The starting design is a 90-residue minibinder that lays its first and third helices against a largely helical surface of an HTH-type transcriptional regulator from the Bacteroidota/Chlorobiota group.

Target: MASHWGINRTMAQIHALLYATAQPLDTDEIMERLQISRGNANMNLRGLVDWNLVRKTHQSGSRKDYFVAEQDVWTITTTIIEERQRREIKPVQEALDGVAHDLRAHAEAVDADAALADRVEALVEIMEVFDGFTQALLPLVRGRNTEKVRRVTRFASKLRRPREEG

Starting binder: DDDDEEEIDIELLALINENFDAFLEIIKAFVKDVDVAIKQVEDALSKLNKLLEKFEKNEDADEDIIEIVKLFIKLFSKILKILKRPKKKQ

Co-folded model of the target and the binder:
């Protein structure tokens, strides 16, 4: 897979299995299909639940926990954008801000590294542009999810209305 | 109709993730070689502009999808300006 979505390989495999199956699986089934230990499965399932990509559910007549993947592509996208922003982008931004501060404070001592200082400043600016872009992107993705709900609700209302004489 | 709409949503999701990945690769490239980063931004812009033309010719295209593509174009255009800024000689 070209994209890892900022999660480890085993977590991605479990997510792909649950998404493709689109039916609840318990931990034993996941262990068997992926040939992983119970500890490994439990840890990664907890991670997927924490990411809101997978939820726990129960089957009637069973005391086992079952897991099912989110199937709404727009919800998955929103979740991934927010988690990648928090886990991958923000730490880089904070580190670059720190390096930029240090370089400004020691400008004379780092004359030989003027190219580095220029690159760090440009990277800080690029990260700020990306932050602004993400702030504009997320409402559009969320708004599309809301429109999907509105269309379903409007359709249901038409089914409950009496037929009109036309 | 529903299958066509879901297919477009999946393609846009893939586009969003691909351009997020492209952004991260551009950052990594810029640390090492600015010319590689510039080329990567230019490639991303070329793909996005072609996609925008495709959607604008399709009168049924969702306005939100067009807006998302335009946001990506704005992002990479601003990045390109930063990357192409003249450097001080010291």
């Amino acid at each position: 897979m070209a994209s890892h979505w900022g999660i480890n390989r085993t977590m991605a495999q479990i997510h792909a299995l649950l998404y493709a199956t689109a039916q609840p699986l318990d931990t034993d089934e996941i262990m068997e299909r992926l040939q992983i230990s119970r500890g490994n499965a439990n840890m990664n399932l907890r991670g997927l639940v924490d990411w809101n990509l997978v939820r726990k559910t129960h089957q009637s007549g069973s005391r086992k926990d079952y897991f099912v993947a989110e199937q709404d592509v727009w919800t998955i996208t929103t979740t991934i954008i927010e988690e990648r922003q928090r886990r991958e982008i923000k730490p880089v931004q904070e580190a670059l801000d720190g390096v930029a501060h240090d370089l400004r404070a020691h400008a004379e001592a780092v004359d030989a590294d003027a190219a580095l200082a220029d690159r760090v400043e440009a990277l800080v600016e690029i990260m700020e542009v990306f932050d602004g872009f993400t702030q504009a992107l997320l409402p559009l993705v969320r708004g599309r999810n809301t429109e999907k709900v509105r269309r379903v609700t409007r359709f249901a209302s038409k089914l409950r209305r009496p037929r009109e004489e036309g | 109709d529903d299958d066509d709409e879901e297919e477009i949503d999946i393609e846009l999701l893939a586009l969003i993730n691909e351009n997020f990945d492209a952004f991260l690769e551009i950052i990594k490239a810029f640390v090492k070689d600015v010319d590689v980063a510039i080329k990567q931004v230019e490639d991303a812009l070329s793909k996005l502009n072609k996609l925008l033309e495709k959607f604008e010719k399709n009168e049924d295209a969702d306005e939100d999808i067009i807006e998302i593509v335009k946001l990506f174009i704005k992002l990479f255009s601003k990045i390109l300006k930063i990357l192409k800024r003249p450097k001080k000689k010291q």

Helix 1 runs from the target's W74 past I81 and R84 to L123, while helix 3 follows the target's nonpolar stretch from L140 through F133 to I126. Salt bridges reach the target's R84, E125, R144 and R151. All structures here, and every verdict on binding, come from computation rather than measurement. Each trial alters the template, meaning the best design so far.

In trial 1, L13F/N17Q is predicted to be binding-neutral. F13 keeps the leucine's contact with target T77 and adds I80. Q17 packs against target W5 and hydrogen-bonds to target R84, both of which the shorter asparagine only grazed. The added contacts bring no evident benefit, and the template stays.

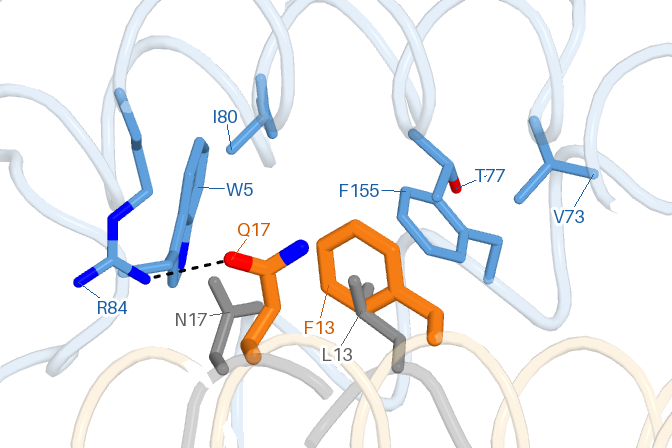
L13F/N17Q near target W5, T77, I80 and R84, with old side chains in gray, new ones in orange and target residues in blue. Dashes in these pictures mark polar contacts in a single prediction; some don't hold up in repeat predictions, and the text doesn't count them.

The complex bearing L75Y/I79F/I82N, trial 2, is predicted to be far looser than the template's. The original helix 3 side chains cover the target from A122 to F133, and the variant cannot be placed reliably. Extra bulk and polar groups plausibly disrupt this mostly nonpolar seam, though no single change can be blamed.

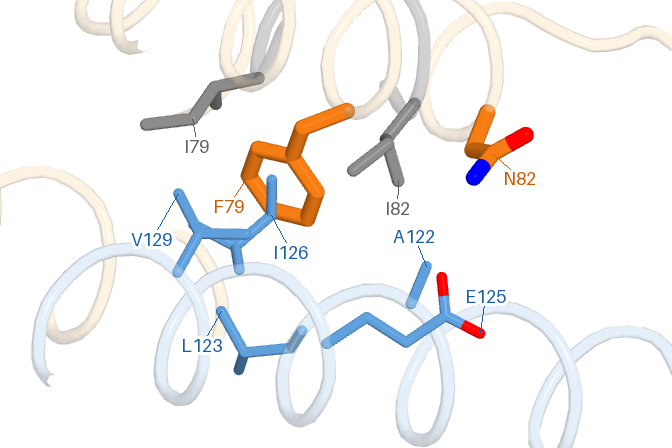
I82N and I79F beside target A122, E125, I126 and V129.

With I16L/V31A in trial 3, modelled binding stays about the same. Residue 16 trades target I81 for T77, and A31 makes a backbone hydrogen bond to target R119, which the valine only brushed. Binder D9 loses its hydrogen bond to target W74. Neither change is kept.

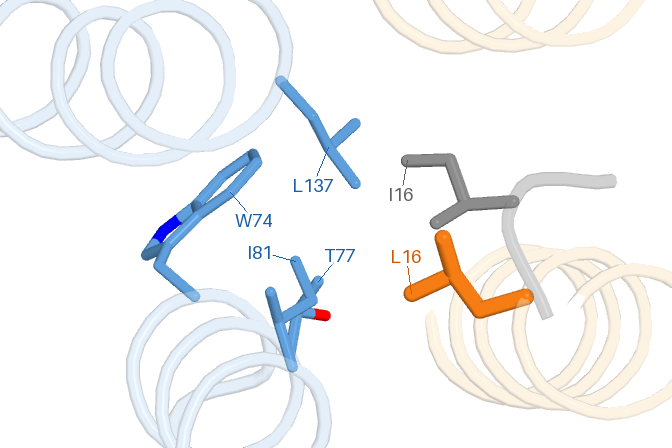
I16L among target W74, T77, I81 and L137.

Trial 4, L13M/E67D, is computed to be neither a gain nor a loss. M13 only skims target I76, T77 and I80, whereas leucine packed on T77, and the shorter D67 draws back from target L140. Neither original contact seems critical.

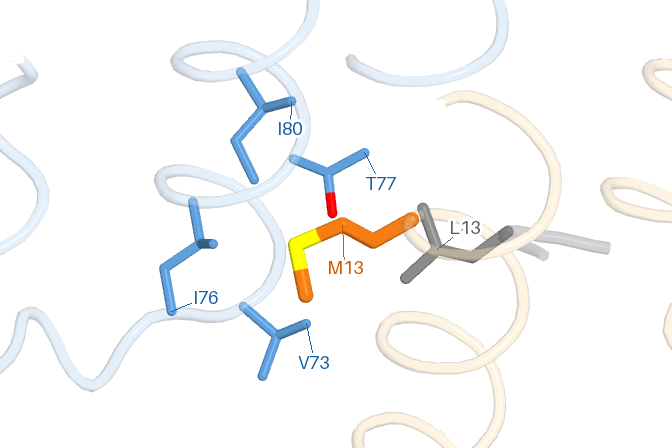
L13M with target V73, I76, T77 and I80.

In trial 5, the F20W/L24Y complex is likely no different in modelled strength from the template's. W20 retains target R84 and F130, spreads onto I81, Q85 and I89, and hydrogen-bonds to E88. Y24 rests on that same glutamate, as leucine did. There appears to be room for larger rings but no reward, so the template is unchanged.

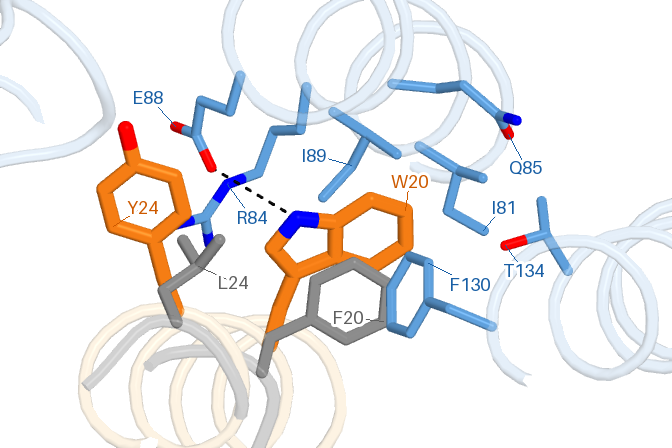
F20W/L24Y against target I81, R84, Q85, E88, I89 and F130.

Introducing D9Y/I16M/L75V in trial 6 is expected to weaken binding. Y9 leaves target W74 and R144 for V73 and I76, and binder E5 loses its salt bridge to target R151. M16 adds target L137, and binder D64 now meets target R144. V75, however, keeps only target F133, giving up V129 and F130. A valine too short for this patch is one plausible cause among several.

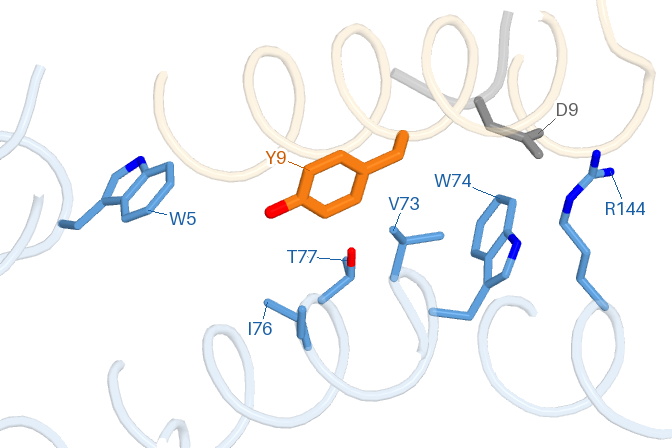
D9Y near target V73, W74, I76 and R144.

L75I/R85Y, trial 7, is a predicted loss for binding. I75 holds target V129 and F133 but misses F130, perhaps because it branches closer to the backbone than leucine. The uncharged Y85 gives up the salt bridge to target E125 and finds no lasting partner, while binder I68 slips off target L140. Either change could be responsible.

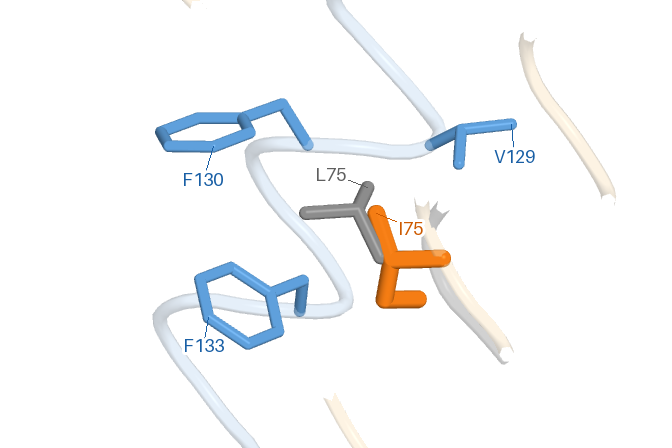
L75I facing target V129, F130 and F133.

The complex with D9E/P86F, trial 8, is predicted to be tighter than the template's. E9 abandons target W74 and R144 and packs on V73. Where proline made no lasting contact, F86 lies against target D118, R119 and A122. Binder L12, L13 and I16 also pick up target T77, I76 and L137, respectively. Replacing a helix-disrupting proline with a ring that extends the interface is an attractive explanation, but the changes are not tested apart. Both enter the template.

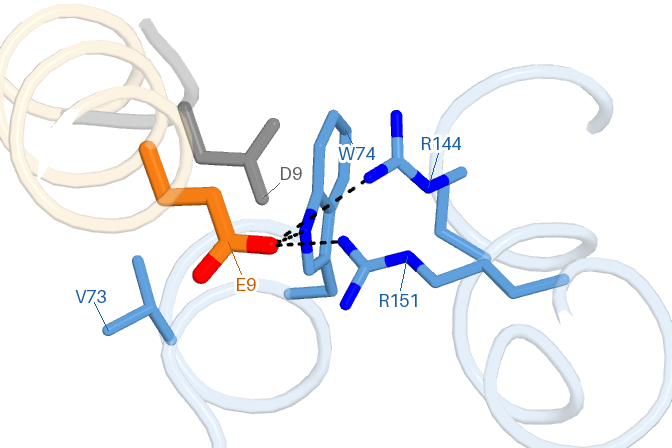
D9E with target V73, W74, R144 and R151.

If L12R/L71Y is introduced, as in trial 9, computed binding weakens. R12 leaves target W74 and T77 for V73. Y71 keeps target F133 and L137 and gains I81, but loses A136 and L140. The binder shifts, pulling its I16 off target L137 and its I68 off both L137 and L140. I suspect that a charge or a bulky phenol sits poorly where leucines met nonpolar surface.

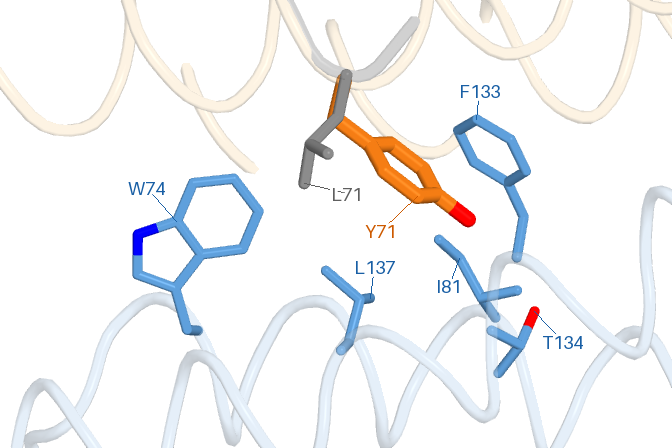
L71Y near target I81, F133 and L137, with the old binder superposed on the new pose.

Trial 10, E5K/I27M/K89Y, comes out binding-neutral in the model. M27 covers target L123, I126 and M127 just as isoleucine did, as one might expect of a flexible hydrophobe. K5 only brushes target Y19 and Q71, and binder Y89 finds no steady partner where lysine grazed target D118. Binder F86 loses target A122. None of this is carried forward.

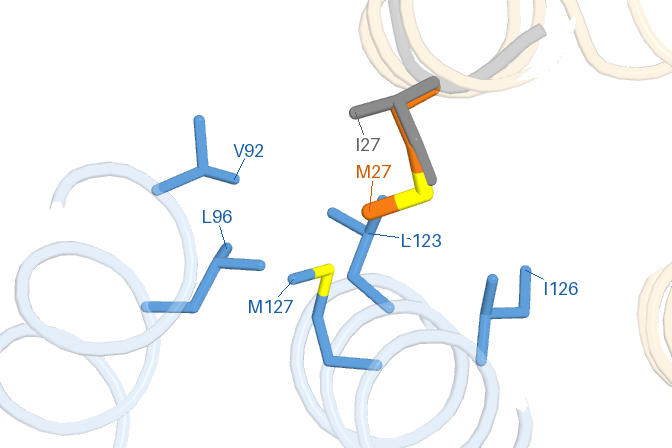
I27M beside target L123, I126 and M127.

For E18T/V31F in trial 11, the predicted complex is about as tight as the template's. T18 drops the contact with target H4, while the larger F31 settles on target L123, which valine scarcely reached. Binder D64 and I68 lose target R144 and L140, respectively. Gains and losses may simply cancel.

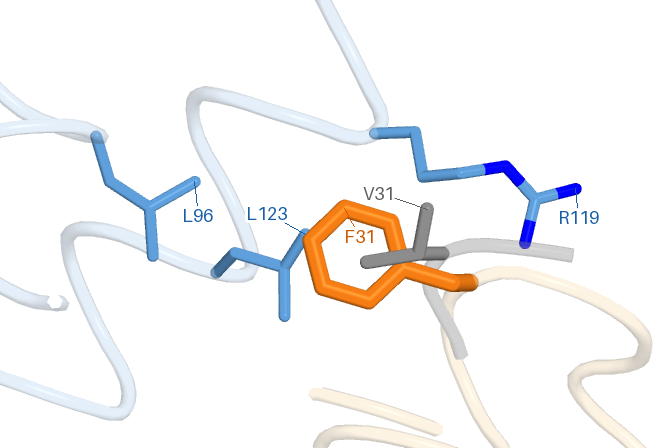
V31F near target L96, R119 and L123.

With L13I/N17H/I82V in trial 12, binding is expected to improve. I13 keeps target I76 and exchanges W5 and I80 for V73. H17 moves from target W5 onto I80 while preserving the asparagine's hydrogen bonds to target R84, and its ring may suit the site by both packing and hydrogen-bonding. V82 covers target A122, E125 and I126 as before. Binder F20 gains target I89, and binder I16 loses target L137. The credit cannot be divided, and all three changes join the template.

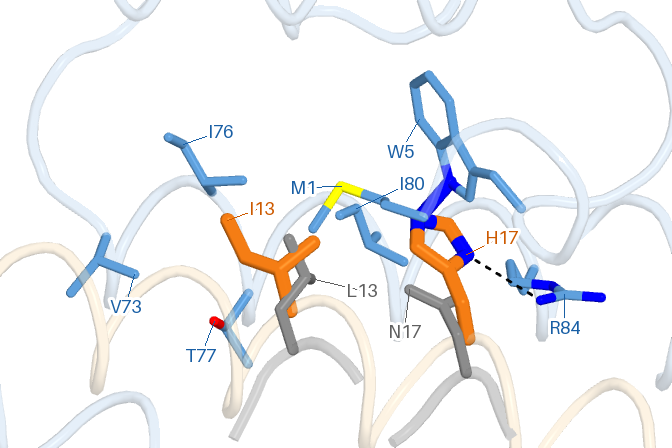
L13I/N17H among target W5, V73, I76, I80 and R84.

E25N/V34T, trial 13, has no predicted effect on binding. N25 hydrogen-bonds to target W5, where glutamate had no steady partner, and the T34 hydroxyl allows a hydrogen bond to target R119, which valine merely skirted. Such bonds probably compete with water at the rim, and neither change is retained.

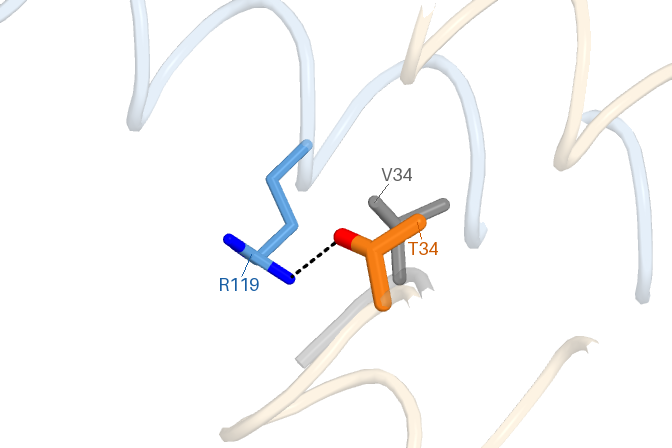
V34T next to target R119.

In trial 14, the modelled I27L/E59P complex is much like the template's in strength. L27 keeps target I126 and M127 but loses L123, while binder I16 gains target I80. Loop residue 59 stays clear of the target either way. Position 27 again seems tolerant of a similar hydrophobe.

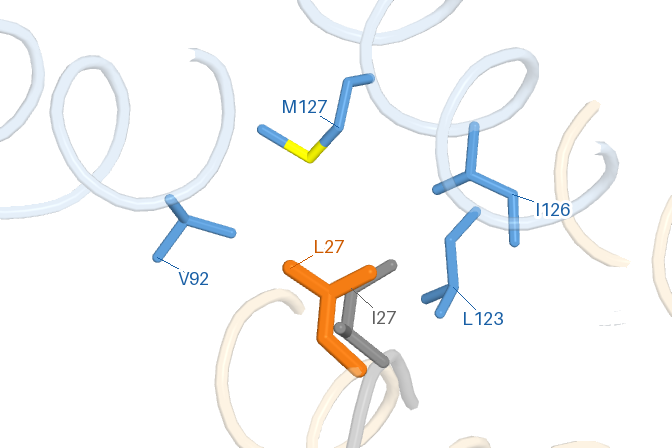
I27L with target V92, L123, I126 and M127.

Putting in D1Y/I16M/F23V, trial 15, is predicted to weaken binding. Residue 1 remains out of contact, M16 adds target I80 to T77 and I81, and binder I10 gains target Y19. But V23 keeps only target F130, surrendering I89, I126 and M127, and binder I27 also loses target I126. An underfilled hydrophobic site at position 23 is the likeliest reading, although I16M appeared in an earlier predicted loss too.

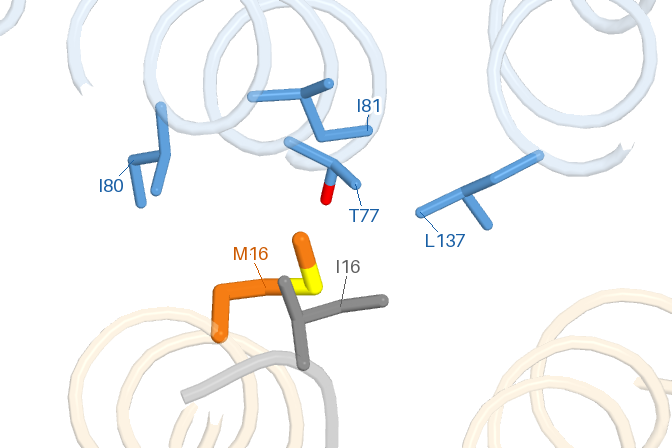
I16M against target T77, I80, I81 and L137.

The best design overall is that of trial 12, carrying D9E/L13I/N17H/I82V/P86F. It has a confidently modelled interface and is predicted to bind far better than the start.

Final binder: DDDDEEEIEIELIALIHENFDAFLEIIKAFVKDVDVAIKQVEDALSKLNKLLEKFEKNEDADEDIIEIVKLFIKLFSKILKVLKRFKKKQ

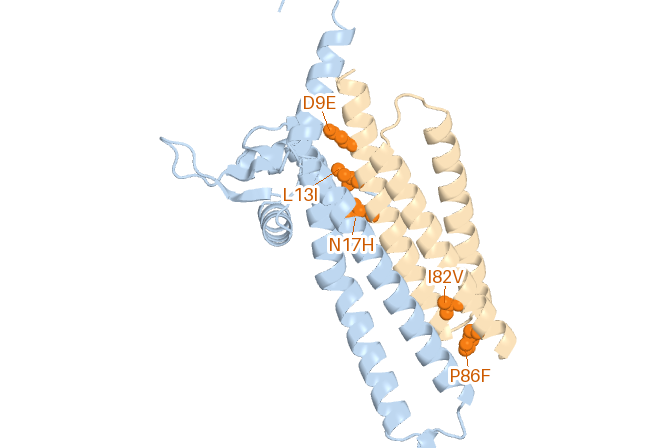
The final complex, with the target in pale blue, the binder in pale orange and side chains that differ from the start as orange spheres.

For this target, the predictions favor a continuous hydrophobic face across both helices. On the binder's helix 1, that means leucine at 12 against target W74, aliphatic residues at 13 and 16 along target V73 to I81, aromatics at 20 and 23 around target I89 and F130, and a medium hydrophobe at 27 followed by F30 toward target L123. On helix 3, the binder's I68, L71, F72 and L75 cover target V129 to L140, with I79 and a small aliphatic at 82 against target I126. Polar residues flank this face: binder H17 and D21 meet target R84, binder D62 and D64 meet target R144, and binder R85 meets target E125. The best design also has E9 hydrogen-bonded to target Y19 and F86 reaching target D118 to A122.

With the caveat that every change came in company, the predictions argue against shrinking binder F23, replacing L75, removing the charge at 85, or putting charged, polar or bulky groups at 12, 71, 79 and 82. Methionine at 16 is also suspect. Extra hydrogen bonds at the rim and larger rings at 20 and 24 bring no predicted benefit.